# Fitting a minibinder to the strands and helix of a C1q domain protein

A site built from β-strands poses a double chemical problem. Its exposed backbone groups need hydrogen-bond partners, while its nonpolar side chains need covering by residues of matching shape. The target here, a C1q domain-containing protein from Cyprinoidei, adds an aspartate-rich loop and a helix to that challenge.

Target sequence: MASELQKIVDATEKKLKALETRIANSKVQIVKLQKENQGETSVFNGYIGPVNADTTLIYKKIYSNVGDAYNKSTGIFTAPVRGVYYFSFFYHCSVKNPTWLALYRNGKKEAITKHHKTECYTENGGNGLTLLLEKGDQVYMVLQKETWIWDGDDFVTVFCGFLLNAM

The binder has 85 residues, arranged as an N-terminal strand and three helices.

Starting binder sequence: GVSFFFVVAASDSKDELISAFFEVFTKLMEQIIKKSGGKITPEVFAEFKEAYKIVKEIFEEVAKATGSDNSALKRIFANFDKMFS

Computed backbone of the complex, before any changes:
């Protein structure tokens, strides 16, 4: 099979075998230390917030930023071309404190998620939406004042986006 | 046309398996975009979905083989399942 997908699968399997070998070679030591350090990572308390004012979340870890449109210093995506874009964000929340997280475009709320403090919510939250953006439109995530978001051991506070169709 | 794609997280994961998943998956998506000449087509989106399914299965097998408790990885998969559904 010479499909593009098969080539990607083969390359992925090689990388994963190398990862598996590395983990196996260091499992007795590093995996146990990482599990112990995972216990230590709960010392972060796992929270962003509470914030004193509506706060733009800054996502400092870049897994991918093709086109360099996301600015890790400001937390702002700036649409480089007019087009239809898809955005998704997800997070974890605590039952003791509310989470109100919204995706904004140019200061206007486009999507929200919220969890009230009286509800038990131990799973991921999030939303996704499609937006027609003009060049220069700014998109970013805002945590509402006096609310929290979990960014602890689960490491599930993620913001994604991509251009679906240039117009 | 050139595609624009980002995946960002609030903090670095200290779990090697989670970090590797994000690195491998986003790199695969970048390669798909590059090989398509930057065009977004139905075939590109189908390739994203198939790449995700394959990477998910591989990382599930690695987690199982290493005996890792990966509840966070499962939560990440739940979110990406929604994204690509």
């Amino acid at each position: 099979m010479a499909s593009e997908l098969q080539k990607i699968v083969d390359a992925t399997e090689k990388k994963l075998k190398a990862l598996e070998t590395r983990i196996a070679n260091s499992k007795v030591q590093i995996v146990k230390l990482q599990k112990e350090n995972q216990g230590e990572t709960s010392v972060f308390n796992g929270y962003i917030g509470p914030v004193n004012a509506d706060t733009t979340l800054i996502y400092k870890k870049i897994y991918s930023n093709v086109g360099d449109a996301y600015n890790k210093s400001t937390g702002i995506f700036t649409a480089p071309v007019r087009g239809v874009y898809y955005f998704s964000f997800f997070y974890h929340c605590s039952v003791k404190n509310p989470t109100w997280l919204a995706l904004y475009r140019n200061g206007k709320k486009e999507a929200i998620t919220k969890h009230h403090k009286t509800e038990c919510y131990t799973e991921n939250g999030g939303n996704g939406l499609t937006l027609l953006l003009e060049k220069g439109d700014q998109v970013y995530m805002v945590l509402q004042k006096e609310t929290w978001i979990w960014d602890g051991d689960d490491f599930v506070t993620v913001f994604c986006g991509f251009l679906l169709n240039a117009m | 046309g050139v595609s624009f794609f980002f995946v960002v997280a609030a903090s670095d994961s200290k779990d090697e398996l989670i970090s590797a998943f994000f690195e491998v998956f986003t790199k695969l998506m970048e390669q798909i975009i590059k090989k398509s000449g930057g065009k977004i087509t139905p075939e590109v989106f189908a390739e994203f979905k198939e790449a995700y399914k394959i990477v998910k299965e591989i990382f599930e097998e690695v987690a199982k083989a290493t005996g890792s408790d990966n509840s966070a990885l499962k939560r990440i998969f739940a979110n990406f399942d929604k994204m690509f559904s």

All structures and outcomes are computed rather than measured, with each replacement's effect inferred from a model's assessment of the predicted interface. Every trial is compared with the parent sequence, meaning the best design so far.

## The binder's strand and first helix

Trial 1, F6M+F22L+S71H+A72G, greatly outperforms the starting sequence in silico and becomes the parent. Binder Phe6 lay among target Tyr70, Phe77, Phe87 and Phe159, pairing its backbone with target Gly161. Met6 instead pairs with target Val66 and lies against Ser64 and Phe162. The strand's register, its alignment with partner residues, has moved by one position.

Binder Leu22 keeps the contact with target Tyr63, His71 finds no steady partner, and Gly72 largely gives up target Asp154. The new register plausibly explains the gain, but no replacement is isolated.

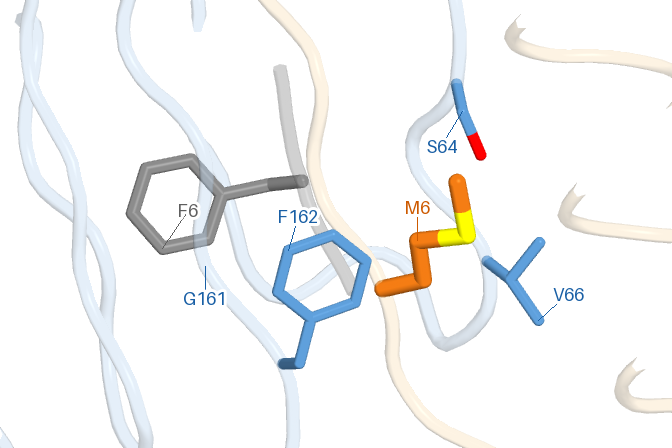
F6M near target Ser64, Val66, Gly161 and Phe162, with the old binder overlaid on the new pose (old side chain gray, new one orange, target residues blue). Each close-up shows one of several predicted models, with close polar atoms joined by dashes; a bond that most other predictions lack is treated as absent in the text.

Trial 2, A9D+E23S+M29I, is predicted to diminish binding sharply and is dropped. Binder Ala9 nestled against target Tyr59 and Tyr70, whereas Asp9 pairs with target Lys61, as in the starting register. A carboxylate is costly to bury among aromatic rings, which may drive the move. Binder Ser23 and Ile29 also loosen contacts with target Tyr63 and Phe162, respectively.

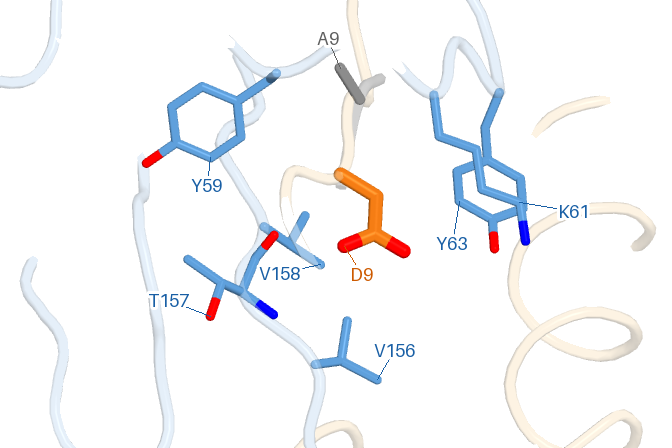
A9D near target Tyr59, Lys61 and Tyr63, with the old binder overlaid on the new pose.

Trial 3, S19D+E47Q, leaves predicted binding essentially unchanged, so the parent sequence stays. Binder Asp19 hydrogen-bonds to target Tyr63, which serine only brushed, and Gln47 meets target Met1 as glutamate did. A new hydrogen bond may do little more than replace one made with water.

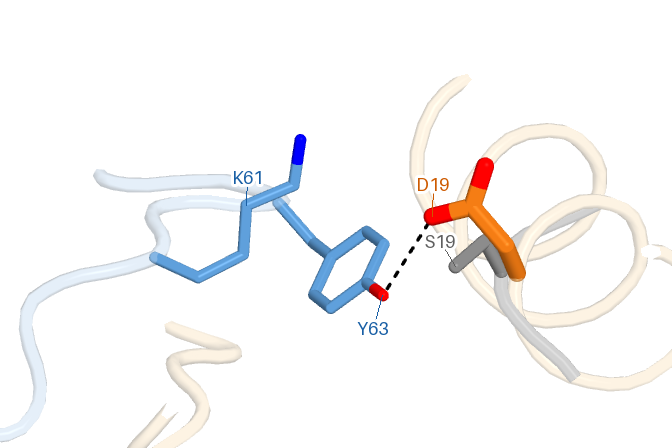
S19D beside target Lys61 and Tyr63.

## The acidic loop and the patch around target Pro80

Trial 4, D15N+Q31H, is predicted to boost binding, and both replacements are kept. Binder Asp15 grazed target Asp153, while Asn15 hydrogen-bonds to target Asp154. Removing a negative charge beside these aspartates probably eases repulsion. However, binder His31 also rests more fully on target Ile8 than glutamine did, so the credit cannot be assigned.

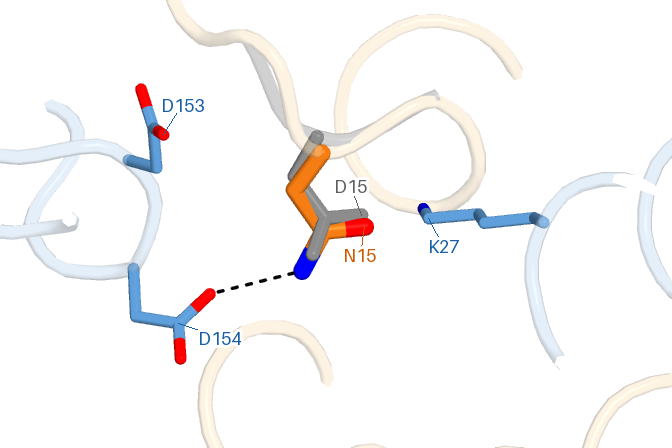
D15N beside target Lys27, Asp153 and Asp154.

Trial 5, F5E+T26S+H31M+G72N, underperforms badly in silico and is discarded. Binder Glu5 keeps the backbone pairing with target Leu163 but loses Val81, and its charge probably suits this nonpolar patch poorly. Binder Ser26 loses target Ser64, while Met31 stays on target Ile8. New contacts from binder Asn72 to target Asp154 and Phe155 do not rescue the combination.

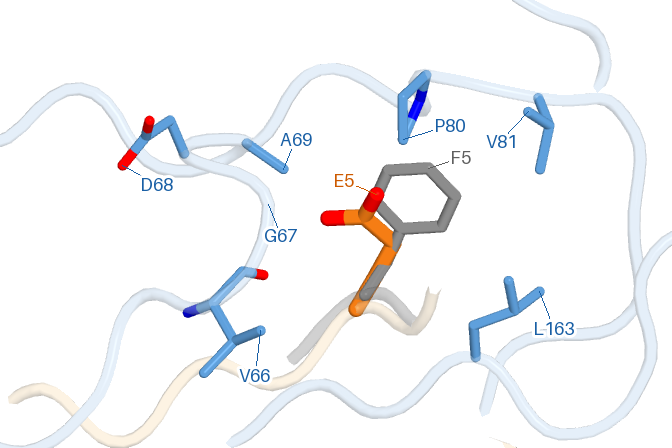
F5E near target Gly67, Pro80, Val81 and Leu163.

In trial 6, F5V+F48M+I76V outperforms the parent sequence in silico and takes its place. Binder Val5 retains target Pro80 and Leu163 while exchanging Gly67 and Val81 for Phe77 and Tyr85. Valine favors strands, and its compact shape may fit well against these rings. Binder Val76 gains target Phe90, another possible contribution, whereas Met48 only skims target Phe162, as phenylalanine did.

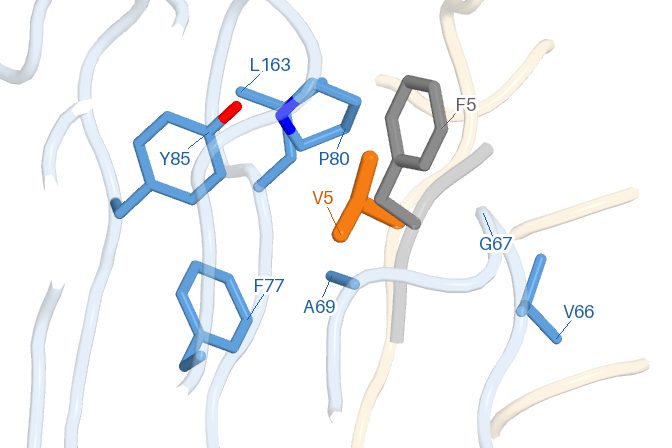
F5V among target Phe77, Pro80, Tyr85 and Leu163.

## Strand pairing and the flanking helices

Trial 7, A10T+K14T+L28M+R75A, strongly diminishes predicted binding and is set aside. Binder Ala10 paired with target Lys60 and Lys61, but Thr10 pairs with target Thr157, restoring the starting register. Binder Ala75 loses arginine's reach to target His92, Thr122 and Phe155. Binder Thr14 loosens its hold on target Asp153, while Met28 keeps target Ile8. Both the slipped strand and the shortened side chain at position 75 could be costly.

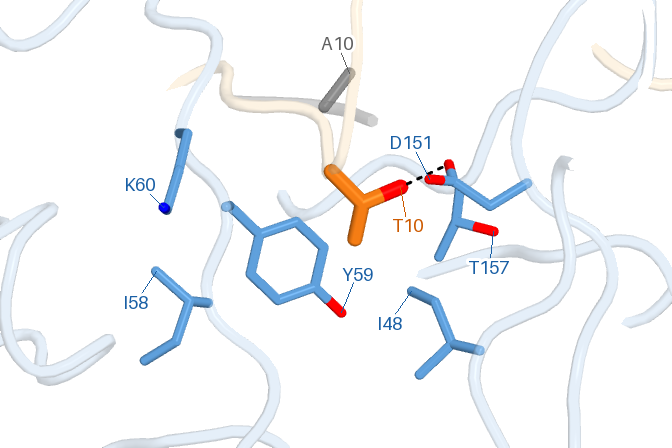
A10T near target Tyr59, Lys60, Asp151 and Thr157, with the old binder overlaid on the new pose.

With S3Y+E30S+I58L+F59L, trial 8 underperforms by a wide margin in silico and is not kept. Binder Ser30, perhaps too short, loses glutamate's hydrogen bond to target Ser64. Both new leucines still meet target Leu16. Binder Tyr3 gains target Val66, but the strand slides back and Val5 leaves its aromatic patch, which seems a likelier explanation than helix packing.

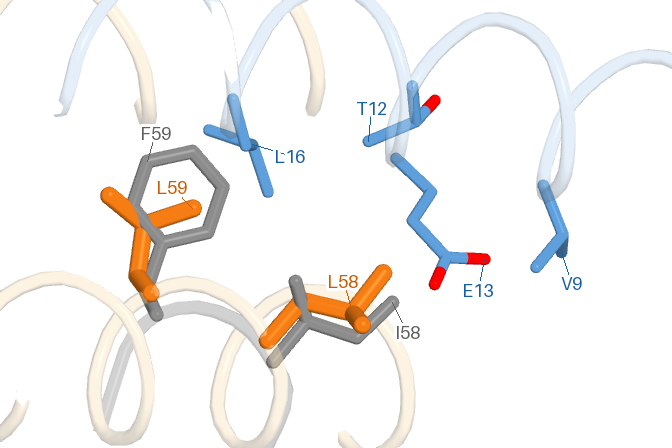
I58L+F59L beside target Val9, Thr12, Glu13 and Leu16.

Trial 9 introduces M6F+T26A+H31E, and predicted binding falls steeply, leaving the parent sequence in place. Binder Phe6 abandons methionine's site by target Ser64 and Phe162 for the aromatic cluster it originally occupied. Binder Ala26 loses target Ser64, and position 31 remains marginal to target Ile8. Phenylalanine may be well accommodated locally while holding the whole strand in a less favorable register.

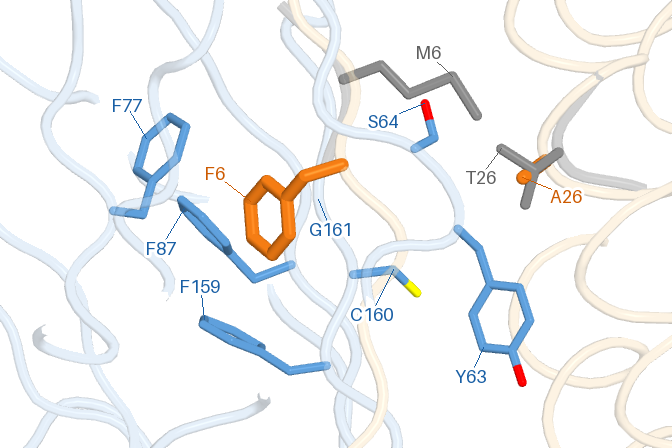
M6F+T26A near target Tyr63, Ser64, Phe77 and Phe159, with the old binder overlaid on the new pose.

## The binder's connecting loops

Trial 10, N15G+E47N, greatly underperforms in silico and is rejected. Binder Gly15 preserves the backbone hydrogen bond to target Asp153, and position 47 has no steady partner before or after. These local contacts do not explain the result. The strand does slip toward its starting register, possibly because glycine loosens the loop that follows it.

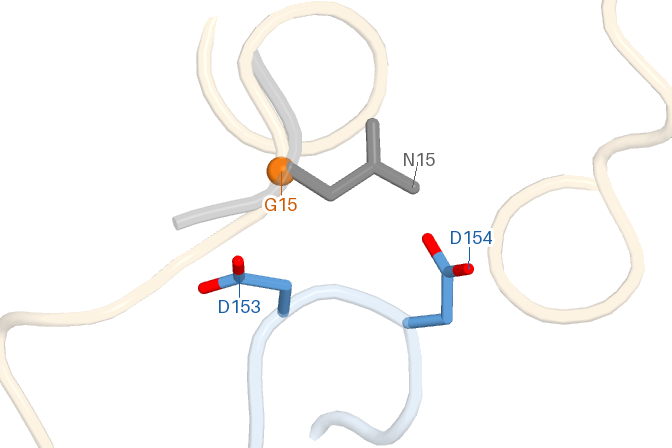
N15G beside target Asp153 and Asp154.

Trial 11, K14P+I40G, is predicted to diminish binding substantially, so neither replacement is retained. Binder Ile40 covered target Phe162 and Leu164 and paired with the latter's backbone. Glycine, lacking a side chain, hardly engages that stretch. Binder Pro14 meanwhile trades target Asp153 for Val156. Lost nonpolar burial is a plausible cause, although proline's backbone constraint may contribute.

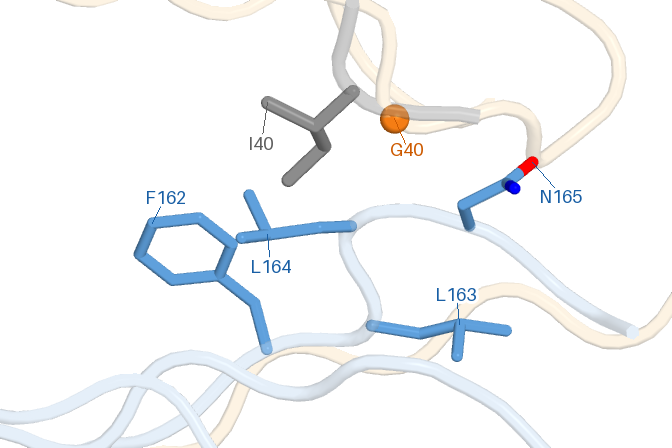
I40G beside target Phe162, Leu163, Leu164 and Asn165.

In trial 12, S13F+K14N+M48F performs about as well as the parent sequence in silico and is not adopted. Binder Phe13 gains target Lys61 and Tyr63 but gives up serine's hydrogen bonds to the target backbone at Asp153 and Phe155. Binder Asn14 makes a backbone hydrogen bond to target Asp153, and position 48 stays peripheral. Gains and losses may simply cancel.

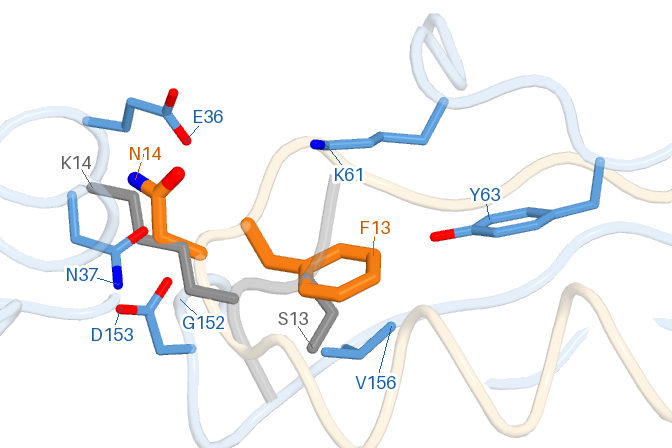
S13F+K14N near target Lys61, Tyr63, Asp153 and Val156.

Trial 13, A9R+K14L+G38E+I40A, severely diminishes modelled binding and is dropped. The pose shifts, with binder Arg9 forming a salt bridge to target Asp151 and pairing with Thr157 instead of Phe159. The strand now sits two positions from the parent's register, perhaps because arginine cannot fit alanine's niche. Binder Ala40 loses the backbone bond to target Leu164, while binder Leu14 and Glu38 make little or no contact.

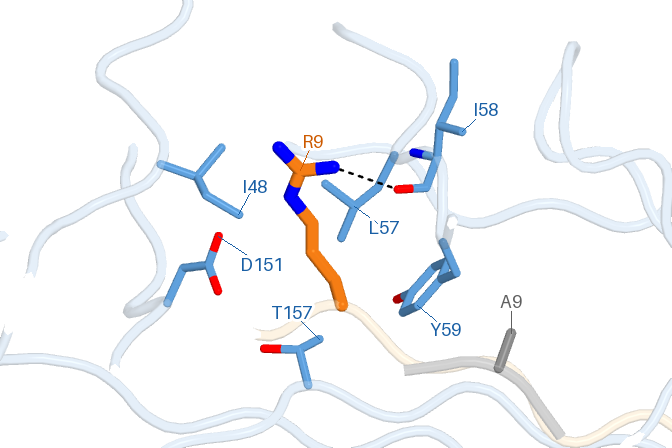
A9R near target Ile48, Tyr59, Asp151 and Thr157, with the old binder overlaid on the new pose.

## The sheet face beneath the third helix

Trial 14, L28M+I40R+R75H+F80L, underperforms heavily in silico, and the parent sequence stands. Binder His75 finds target Phe90 and backbone partners at Tyr91 and Gly125, but loses His92, Thr122 and Phe155. Binder Leu80 surrenders most of phenylalanine's contact with target Phe90 and Cys160. Binder Arg40 leaves target Phe162 and Leu164, and Met28 leaves target Ile8. The new polar contacts apparently cannot offset so much lost packing.

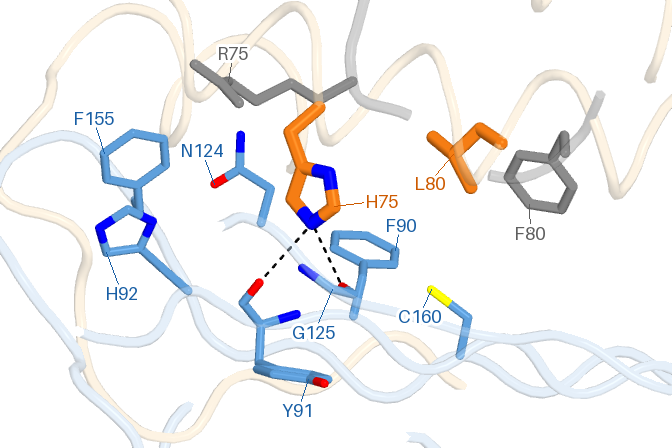
R75H+F80L near target Phe90, His92, Gly125 and Cys160.

## Along the N-terminal strand

For trial 15, F4N+L22V+E47Q, the prediction is much weaker binding, and the variant is discarded. Binder Phe4 rested on target Val66, whereas Asn4 takes over Val5's pairing with target Leu163 as the pose shifts. Binder Val22 keeps target Tyr63, and Gln47 only grazes target Met1. The return to the starting register is again the likeliest explanation.

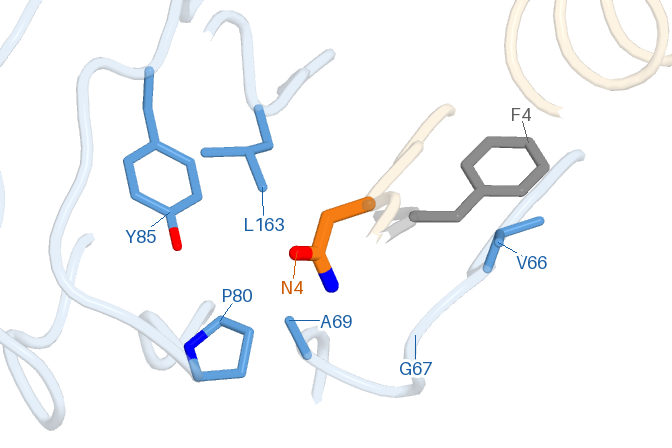
F4N near target Val66, Pro80 and Leu163, with the old binder overlaid on the new pose.

Trial 16, V7D+K14E+N15L+E30N, drastically underperforms in silico and is not retained. The variant cannot be placed reliably, so only the parent's contacts offer clues. Binder Asp7 would put a charge where valine meets target Tyr70, Phe77 and Phe159. Binder Glu14 and Leu15 would adjoin target Asp153, risking repulsion in glutamate's case, and Asn30 might fall short of target Ser64.

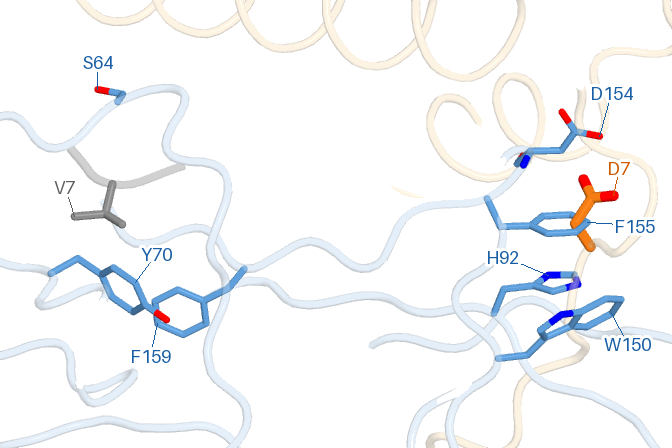
V7D with target Tyr70, Trp150 and Phe159, the variant overlaid on the parent's pose.

Trial 17, M6F+T26S, is predicted to diminish binding greatly and is rejected. The pose shifts as binder Phe6 re-enters the aromatic cluster, pairing with target Gly161 instead of Val66. Binder Ser26 loses target Ser64. This echoes trial 9 and supports a role for position 6 in setting the register, though both trials also replace binder Thr26.

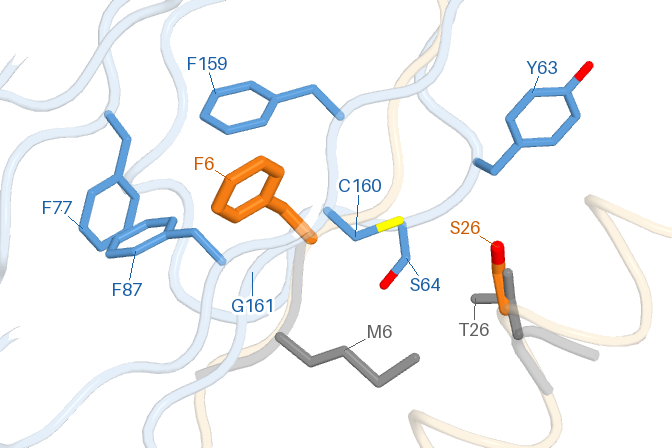
M6F+T26S near target Tyr63, Ser64, Phe77 and Gly161.

With M6R+L28F, trial 18 falls far below the parent sequence in silico and is dropped. No dependable pose emerges, so the new contacts are unknown. Arginine would bring charge to methionine's site beside target Phe162, and phenylalanine might crowd target Ile8 where leucine fitted.

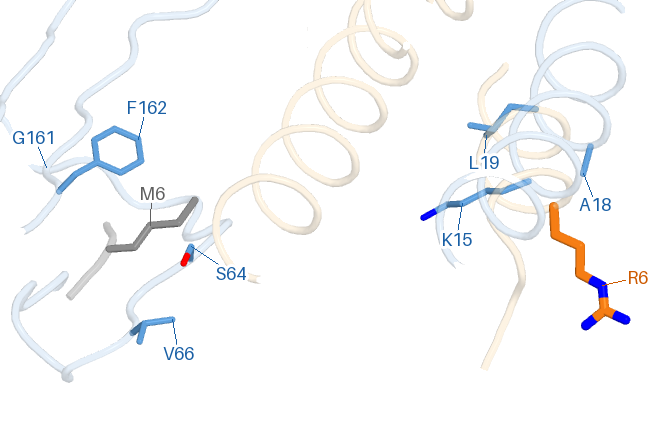
M6R with target Ser64, Val66 and Phe162, the variant overlaid on the parent's pose.

## The whole interface

The best design is that of trial 6, carrying F5V+F6M+D15N+F22L+Q31H+F48M+S71H+A72G+I76V. It far outperforms the starting sequence in silico, and its interface is confidently predicted.

Final binder sequence: GVSFVMVVAASDSKNELISAFLEVFTKLMEHIIKKSGGKITPEVFAEMKEAYKIVKEIFEEVAKATGSDNHGLKRVFANFDKMFS

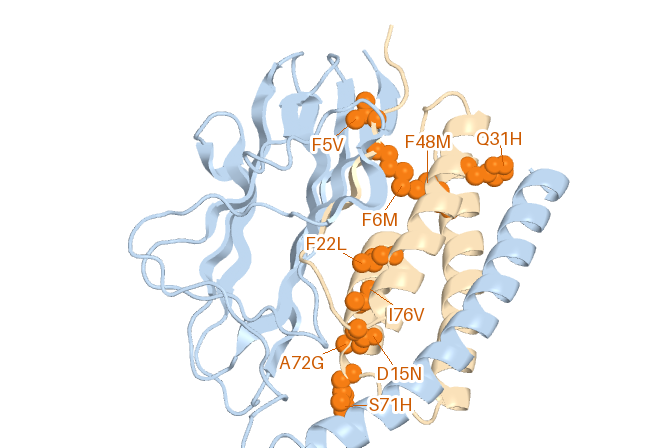
The final complex, with the target pale blue, the binder pale orange and side chains that differ from the start as orange spheres.

Above all, the predictions favor a strand in one particular register, with binder positions 5, 6, 7 and 9 paired to target Leu163, Val66, Gly161 and Phe159. That arrangement goes with compact nonpolar residues at 5 and 7, flexible methionine at 6, and alanines at 9 and 10.

Around the strand, the favored binder has neutral, polar Asn15 beside the acidic loop, with Thr26 and Glu30 meeting target Ser64. It places a substantial hydrophobic side chain at 40 against target Phe162 and Leu164, an aromatic ring at 80 against target Phe90, and a long arginine at 75 reaching target Thr122. These preferences are inferred from combined replacements.

The predictions argue against charges at binder positions 5, 6, 7 and 9, phenylalanine at 6, and glycine at 15 or 40. They also give little reward for an extra hydrogen bond or salt bridge when the strand slips or nonpolar packing is lost along with it.